The target was cytochrome c552 from Aquificota.

Target sequence: MKKLLLAGLAVAGLTFAADGKAIFQQKGCGSCHQANVDTVGPSLKKIAQAYAGKEDQLIKFLKGEAPAIVDPAKEAIMKPQLTMLKGLSDAELKALADFILSHK

Starting binder sequence: QVEIFRVGGETYIRAKPIKRIIDGETVYFSGFGEYDKKTRTLIVRIAQNYPDPEYPKAIREQERYAREIAEELKKYGIVNLRFIFQHQ

Structure prediction before any mutation:
């Protein structure tokens, strides 16, 4: 019985998988990116459709390492915003990209 | 806290996201504004993410956050403002 509690503590000691929705919200992305409506930035649906099968390219864009493929005219506005993502690990960036891509 | 910046001669603002605990829920508020030359108005979109988009306490905090942004923008001479409240 005591050893089962230690196993439970070991599970609690593991970092949880990165939460892309939480990252999206914490970084304030929703003020420009709504789920289904273009506002300042393209909707998450439009981004997800454009980057379908291209998650690596989306991740590179989020790192500032690739050009936008959605609404290039807005890229100059969006690129400075990517500095908010500079502390994120690769796992966190993947989680954010997965969340964005889930908006099919 | 508001950052004002220009891209291609157009003016934008970004408000620092804030976190609140509202009735046990962690809620983030964020704001982004763009200047509309036609109306000479800075249009600021304010988002909040309480699970119920119509929750009165969350809407009141969203409005408070917007007022704080408006007060800070006054320091820069920006007084012609329109807020659009969103849920995301």

All structures and all effects of sequence changes described here were inferred by computation, and none was measured.

## Mutant 1: P17I

Binding after P17I was predicted to be much stronger. The binder's P17, in a loop, had only grazed target Q26, K27 and G28, whereas isoleucine packed against K27. A lysine's long hydrocarbon stem plausibly suits such a branched, nonpolar partner. Elsewhere, binder Q88 left target F24, packed against Q25 and gained hydrogen bonds to the backbone of Q25 and G30. This mutant became the running best.

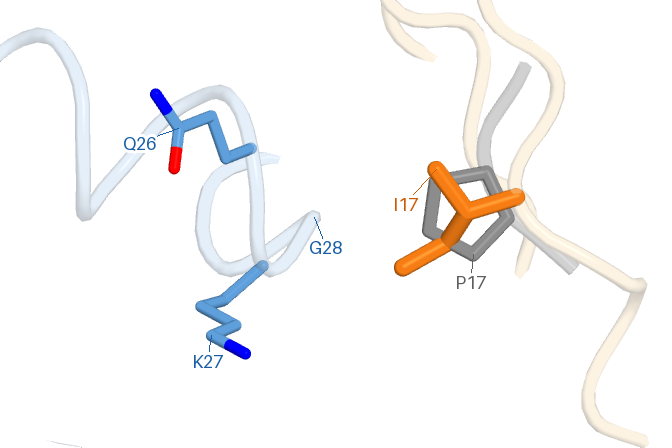
P17I beside target Q26, K27 and G28, with the old side chain gray, the new one orange and target residues blue. Each close-up shows one of several predicted models, with close polar atoms joined by dashes; the text follows the consensus of the predictions, so the two can differ.

## Mutant 2: A47N+N49H

The predicted binding verdict on A47N+N49H was an improvement. On strand 5, alanine had hardly reached target G30 and S31; asparagine packed against both and hydrogen-bonded to Q34. In the following loop, histidine preserved the packing and hydrogen bond to target Q25.

Binder S30 also gained a hydrogen bond to the target's G28 backbone, and binder E34 gained packing on V40 and a salt bridge to K74, while Q88 gave up its recently acquired contacts. Neither substitution was tested alone, and both were carried forward.

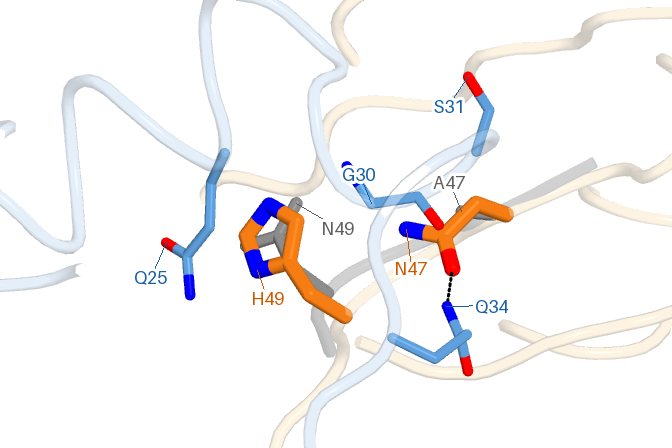
A47N+N49H with target Q25, G30, S31 and Q34.

## Mutant 3: S30G+E34L

S30G+E34L was computed to be about neutral for binding. On strand 4, glycine lost serine's packing and hydrogen bond at target G28, and leucine traded V40 and the K74 salt bridge for nonpolar contact with I77. Binder Y12 moved from I77 to a hydrogen bond with Q81, E10 reached I77, and Q86 bonded to the target's S31 backbone. These gains may have offset the losses. Neither substitution was kept.

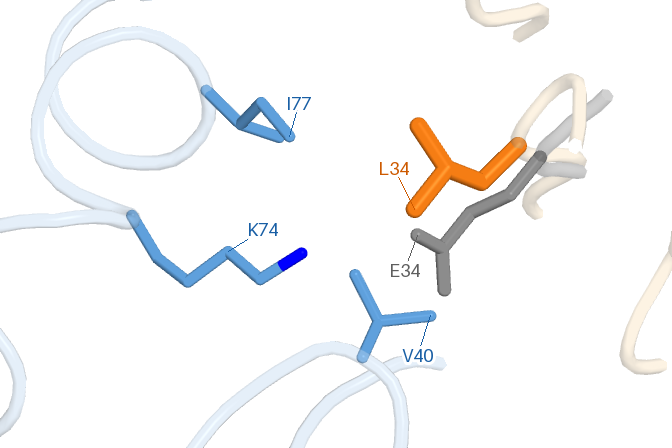
E34L among target V40, K74 and I77.

## Mutant 4: E3Y

The E3Y mutant's affinity was estimated to be close to that of the running best. Neither side chain at this strand 1 position made lasting contact with the target, so the aromatic ring presumably had nothing to bury itself against. It was not retained.

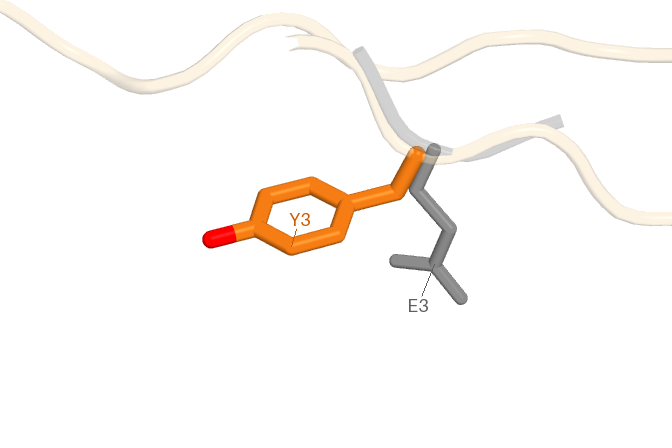
E3Y, with no target residue near enough to be drawn.

## Mutant 5: R14E+S30G

The modelled interface for R14E+S30G was likely far worse than that of the running best. Binder R14, on strand 2, had hydrogen-bonded to target Q81, and S30 to the G28 backbone. The mutant could not be placed reliably on the target, so its contacts were unknown. S30G had been tolerated alongside E34L, casting suspicion on the shorter, oppositely charged residue at 14 without isolating it. Both were discarded.

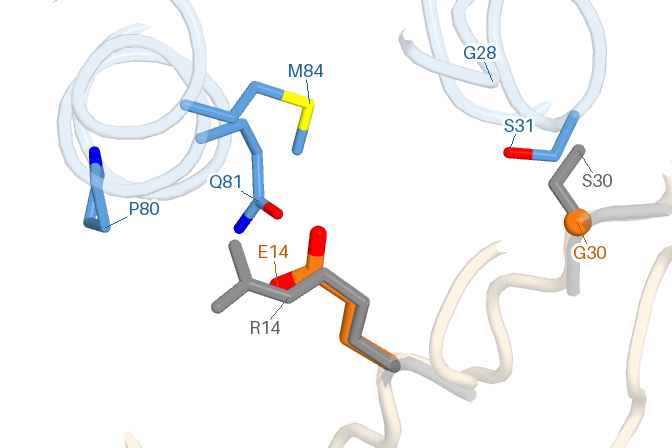
R14E+S30G laid onto the earlier design's pose, near target G28, S31, P80, Q81 and M84.

## Mutant 6: E34Y+H87N

With E34Y+H87N installed, the design was expected to be an inferior binder. Tyrosine still packed against target V40 but, being uncharged, could not form the salt bridge to K74. On strand 6, N87 lost histidine's faint contact with target Q34. The hydrogen bonds from binder S30 and N47 also disappeared, while Q86 exchanged packing for a hydrogen bond at Q34. Since mutant 3 had tolerated losing the salt bridge, the wider losses may have mattered. The pair was dropped.

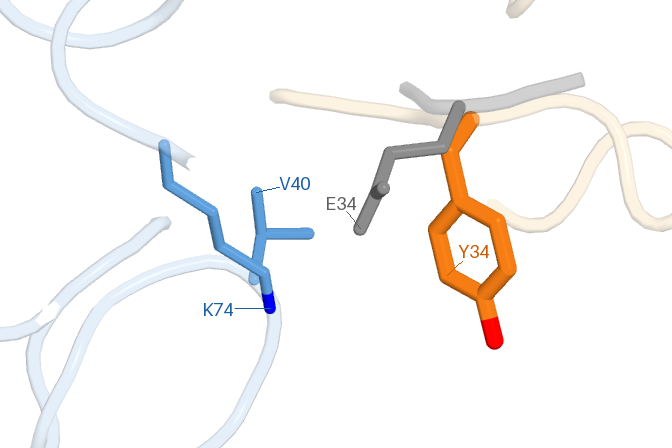
E34Y next to target V40 and K74.

## Mutant 7: Y28H+Q88P

Binding after Y28H+Q88P was predicted to be much weaker. On strand 4, histidine maintained tyrosine's packing against target Q25 and Q26. The binder's terminal Q88 had lain against target F24, G30, Q34 and A35 and hydrogen-bonded to the A35 backbone; proline held none of these contacts, probably lacking the reach. Binder S30 also lost its hydrogen bond, and E34 both its partners. The contacts pointed toward Q88P, though it was not tested alone. The running best stood.

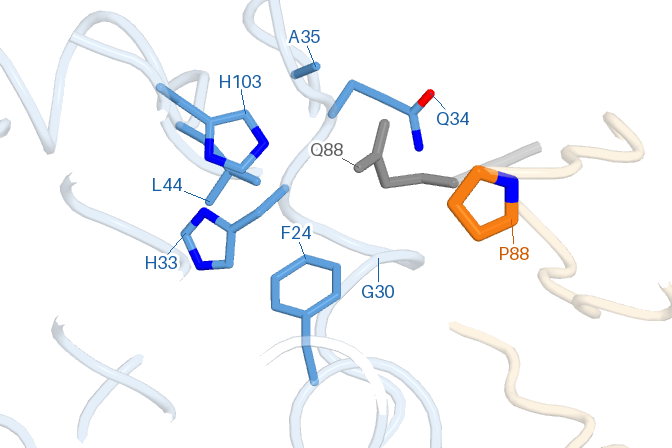
Q88P with target F24, G30, Q34, A35 and neighboring residues.

## Mutant 8: G8K

For G8K, the computed verdict was that binding held about steady. Glycine in this binder loop had no stable target contact, and lysine merely brushed target A76, which offers no partner for its charge. The running best was unchanged.

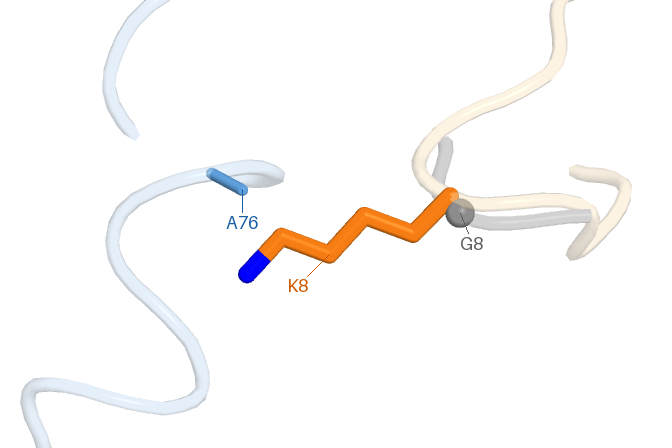
G8K near target A76.

## Mutant 9: N47S+H49G

N47S+H49G was predicted to be unfavorable for binding. Serine kept the packing on target S31 but lost G30 and the hydrogen bond to Q34, while glycine gave up histidine's hold on Q25. Both smaller residues seemed to leave the surface underfilled. Binder Q88 gained a backbone hydrogen bond to target Q25 but left Q34, S30 lost its hydrogen bond, and E34 left V40. Neither substitution advanced.

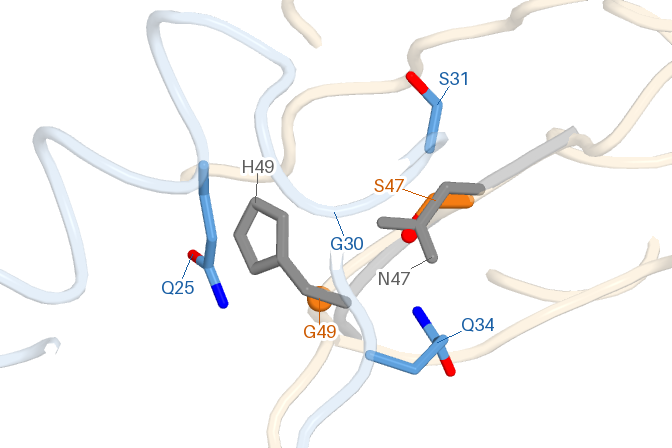
N47S+H49G with target Q25, G30, S31 and Q34.

## Mutant 10: R45P

The R45P mutant's affinity was estimated to be far below that of the running best. Arginine, on strand 5, had packed against target T39, whereas proline only skimmed S31. Binder E34 lost V40 and K74, and Q86 lost a hydrogen bond to the target's G30 backbone. Proline is short and lacks the backbone NH used in strand pairing, so it may have both missed T39 and distorted the sheet. R45 stayed.

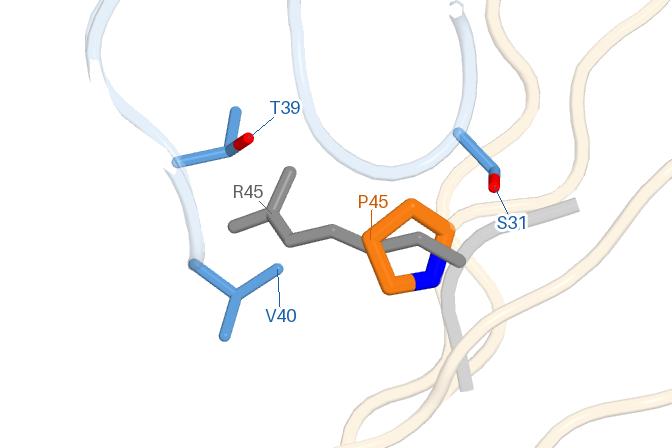
R45P facing target S31, T39 and V40.

## Mutant 11: I17T+R45N

The modelled interface for I17T+R45N was likely worse than that of the running best. Threonine, smaller and more polar than isoleucine, replaced packing on target K27 with glancing contacts from Q25 to G28. Asparagine fell short of T39. The binder's E34 and Q86 suffered the same losses as with R45P, although R14 gained packing on target Q81 and F32 on S31. Either substitution could have been costly, and neither was kept.

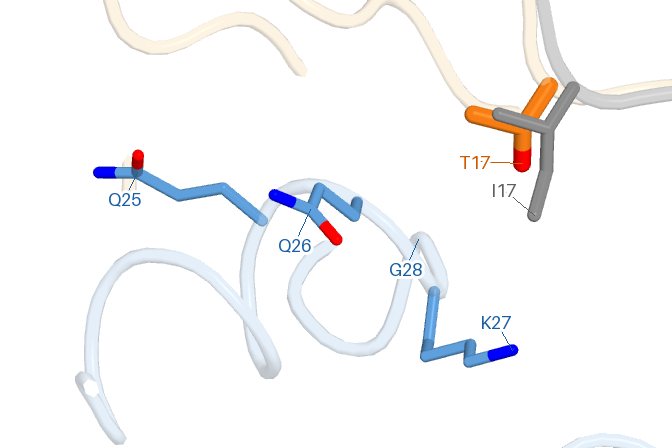
I17T beside target Q25, Q26, K27 and G28.

## Mutant 12: Y28T+G31F

With Y28T+G31F installed, the design was expected to be a greatly inferior binder. Threonine scarcely met target Q25 and Q26, which tyrosine's broad ring had covered. Farther along strand 4, phenylalanine made no more contact with target S31 than glycine had, so its bulk bought nothing visible. The binder's E34 salt bridge and H49 hydrogen bond were lost too. The pair was set aside.

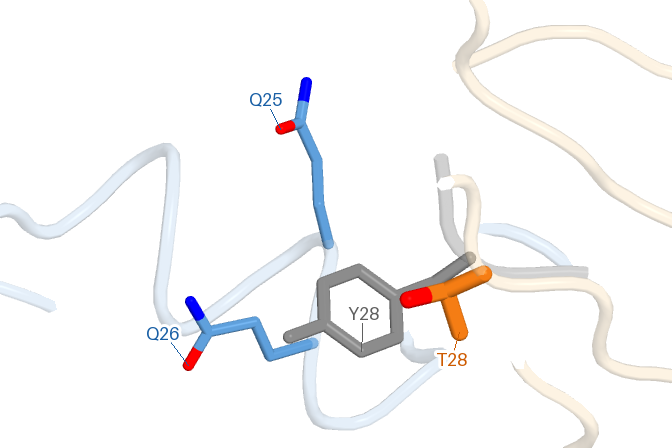
Y28T against target Q25 and Q26.

## Mutant 13: G31A+Q86R

Binding after G31A+Q86R was predicted to be much weaker. Alanine, like glycine, only grazed target S31. On strand 6, arginine retained glutamine's packing on target Q34 but not its hydrogen bond to the G30 backbone, and binder E34 lost its salt bridge. These changes did not fully explain so large a drop. Both replacements of binder G31 had fared badly, hinting that a side chain there was unwelcome, but each came with another substitution. Neither G31A nor Q86R was adopted.

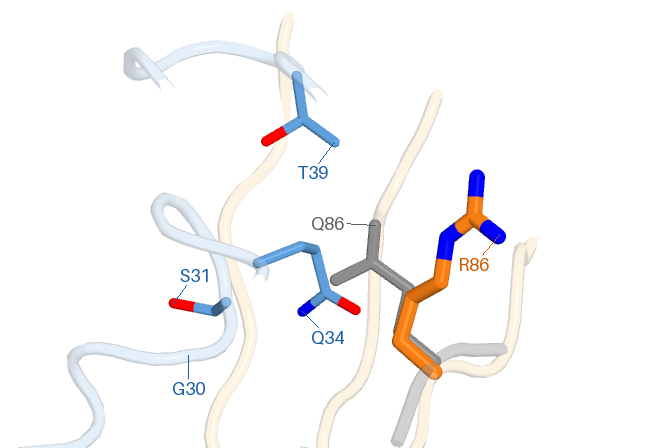
Q86R among target G30, S31, Q34 and T39.

## Mutant 14: N47S+H87S

The predicted verdict on N47S+H87S was that binding worsened. This time S47 packed against both target G30 and S31, but again made no hydrogen bond to Q34. S87, like histidine, was only marginally in contact with Q34. Binder I17 gained packing on target G28, while S30 lost its hydrogen bond and Q88 left G30 and Q34. The recurring loss at Q34 suggested that serine was too short to replace asparagine. The running best remained.

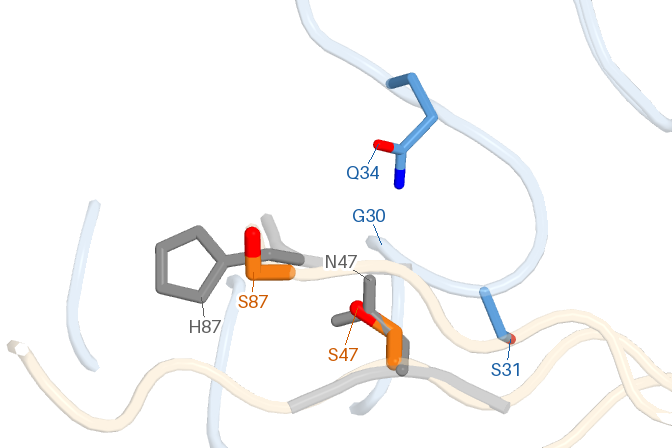
N47S+H87S near target G30, S31 and Q34.

## Mutant 15: F5L+Y12L

F5L+Y12L was computed to be roughly neutral for binding. Position 5, on strand 1, stayed at the fringe of target Q81. On strand 2, leucine packed against target I77 as tyrosine had, suggesting that this nonpolar contact did not require a ring. Binder F32 added packing on Q81. The substitutions were not carried forward.

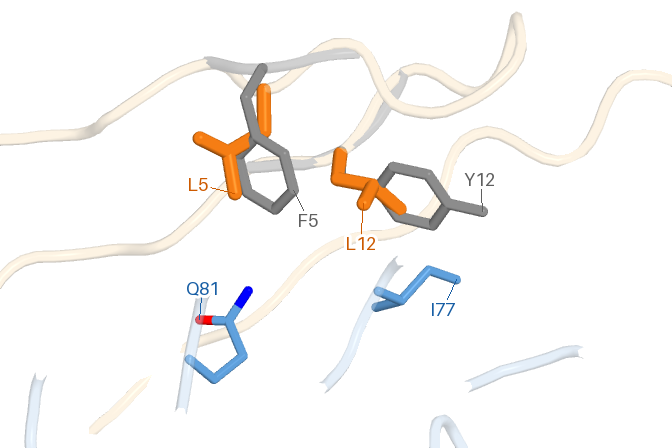
F5L+Y12L with target I77 and Q81.

## Mutant 16: Y12L+R45Q

The Y12L+R45Q mutant's affinity was estimated to be lower than that of the running best. L12 again packed against target I77, and F32 again reached Q81. Glutamine at 45 made only faint contact with S31, T39 and V40, and binder Q86 lost its hydrogen bond to the G30 backbone. With Y12L tolerated in the previous mutant, the shorter side chain at 45 was the likelier cause. Both were dropped.

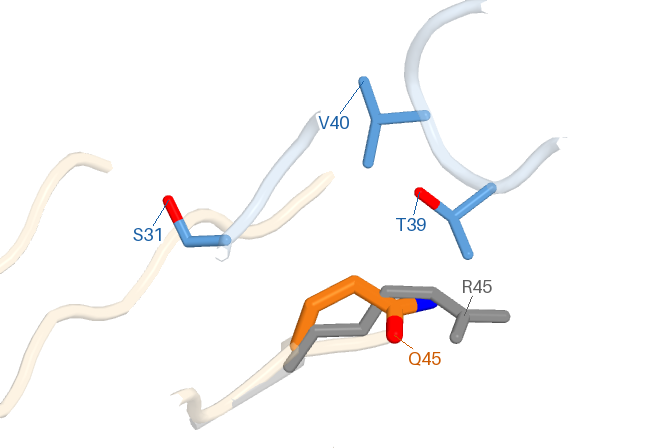
R45Q facing target S31, T39 and V40.

## Mutant 17: R14L+R45Q

The modelled interface for R14L+R45Q was likely far worse than that of the running best. Leucine's side chain could not make arginine's hydrogen bond to target Q81, and Q45 again failed to pack on T39. Binder E34 lost both partners, and Q86 its hydrogen bond. The steeper fall than in mutant 16 suggested an added cost from replacing R14. Both arginines stayed.

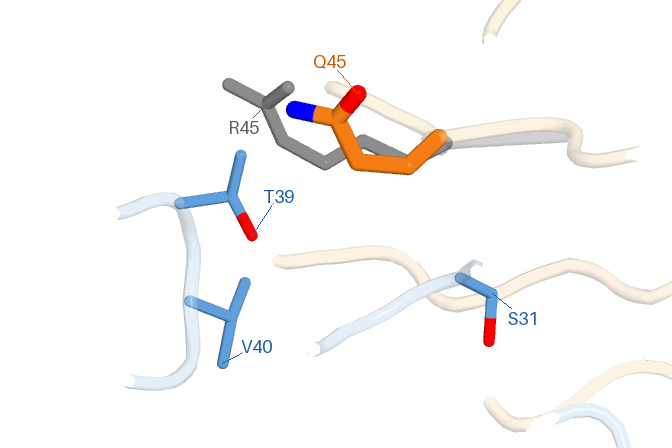
R45Q near target S31, T39 and V40.

## Mutant 18: G8K+Q88M

With G8K+Q88M installed, the design was expected to be a superior binder. K8 once more just brushed target A76. Methionine gave up glutamine's hydrogen bond to the A35 backbone but kept the packing on target F24, G30, Q34 and A35, and extended it to F99 and H103. Its flexible, nonpolar chain plausibly suited these aromatic surroundings. Because G8K alone had been neutral, Q88M probably supplied the gain. Both entered the running best.

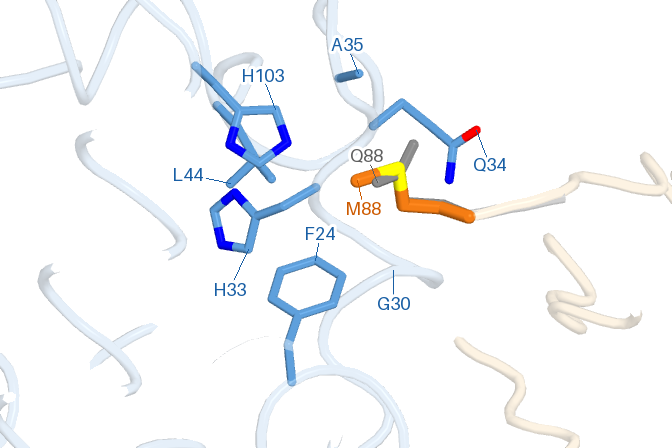
Q88M with target F24, G30, Q34, A35, H103 and neighboring residues.

## Mutant 19: N47Y

Binding after N47Y was predicted to be weaker. Tyrosine packed against target G30 and S31 but lost the hydrogen bond to Q34, while binder M88 gained L44 and lost G30. Both a smaller and a larger residue had now missed that bond, suggesting that asparagine's length and amide group fitted the site. N47 was retained.

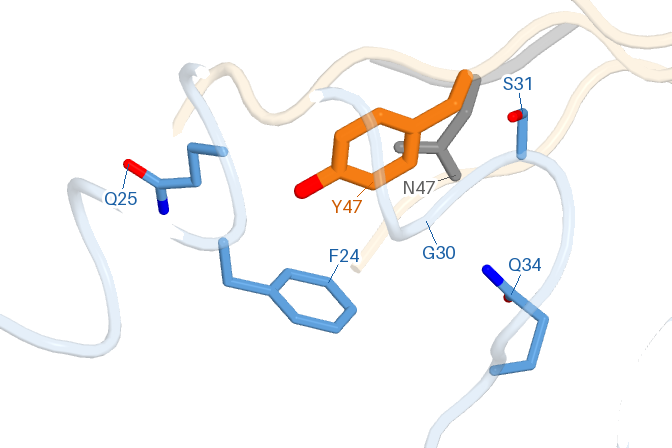
N47Y among target F24, Q25, G30, S31 and Q34.

## The final design and the target's preferences

The best design overall was mutant 18, carrying G8K+P17I+A47N+N49H+Q88M. Its interface was modelled with confidence, and its predicted binding was far better than at the start.

Final binder sequence: QVEIFRVKGETYIRAKIIKRIIDGETVYFSGFGEYDKKTRTLIVRINQHYPDPEYPKAIREQERYAREIAEELKKYGIVNLRFIFQHM

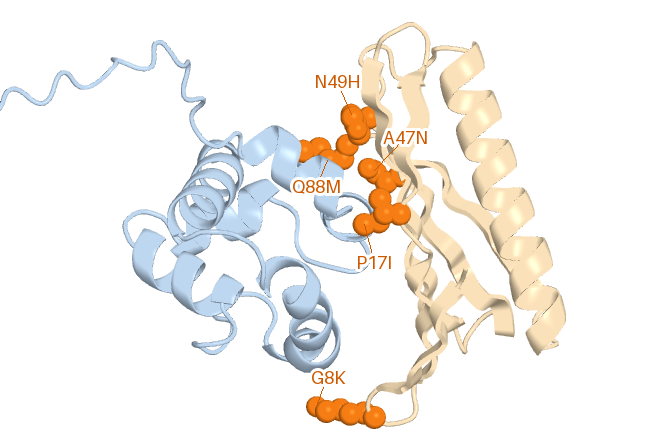
The whole final complex, with the target pale blue, the binder pale orange and side chains that differ from the start as orange spheres.

The predictions favored nonpolar side chains at two binder loop positions: isoleucine at 17 against target K27, and methionine at 88 beside F24, F99 and H103. Binder F32, never varied, covered target C32, V40 and I77, and V7 met A76. Position 12 accepted tyrosine or leucine against I77, while a ring at 28 maintained contact with Q25 and Q26.

Among polar residues, the predictions favored long arginines at binder 14 and 45, reaching target Q81 and T39, and amides at 47 and 86, bonding to Q34 and the G30 backbone. H49 lay against target Q25. Binder S30 and E34 bonded to target G28 and K74, but could be replaced together when other contacts formed. Positions 3, 5 and 8 appeared to matter little.

The predictions argued against shortening either arginine, replacing N47 with serine or tyrosine, placing proline at 45 or 88, and adding a side chain at binder G31, although several of these warnings rested on paired substitutions.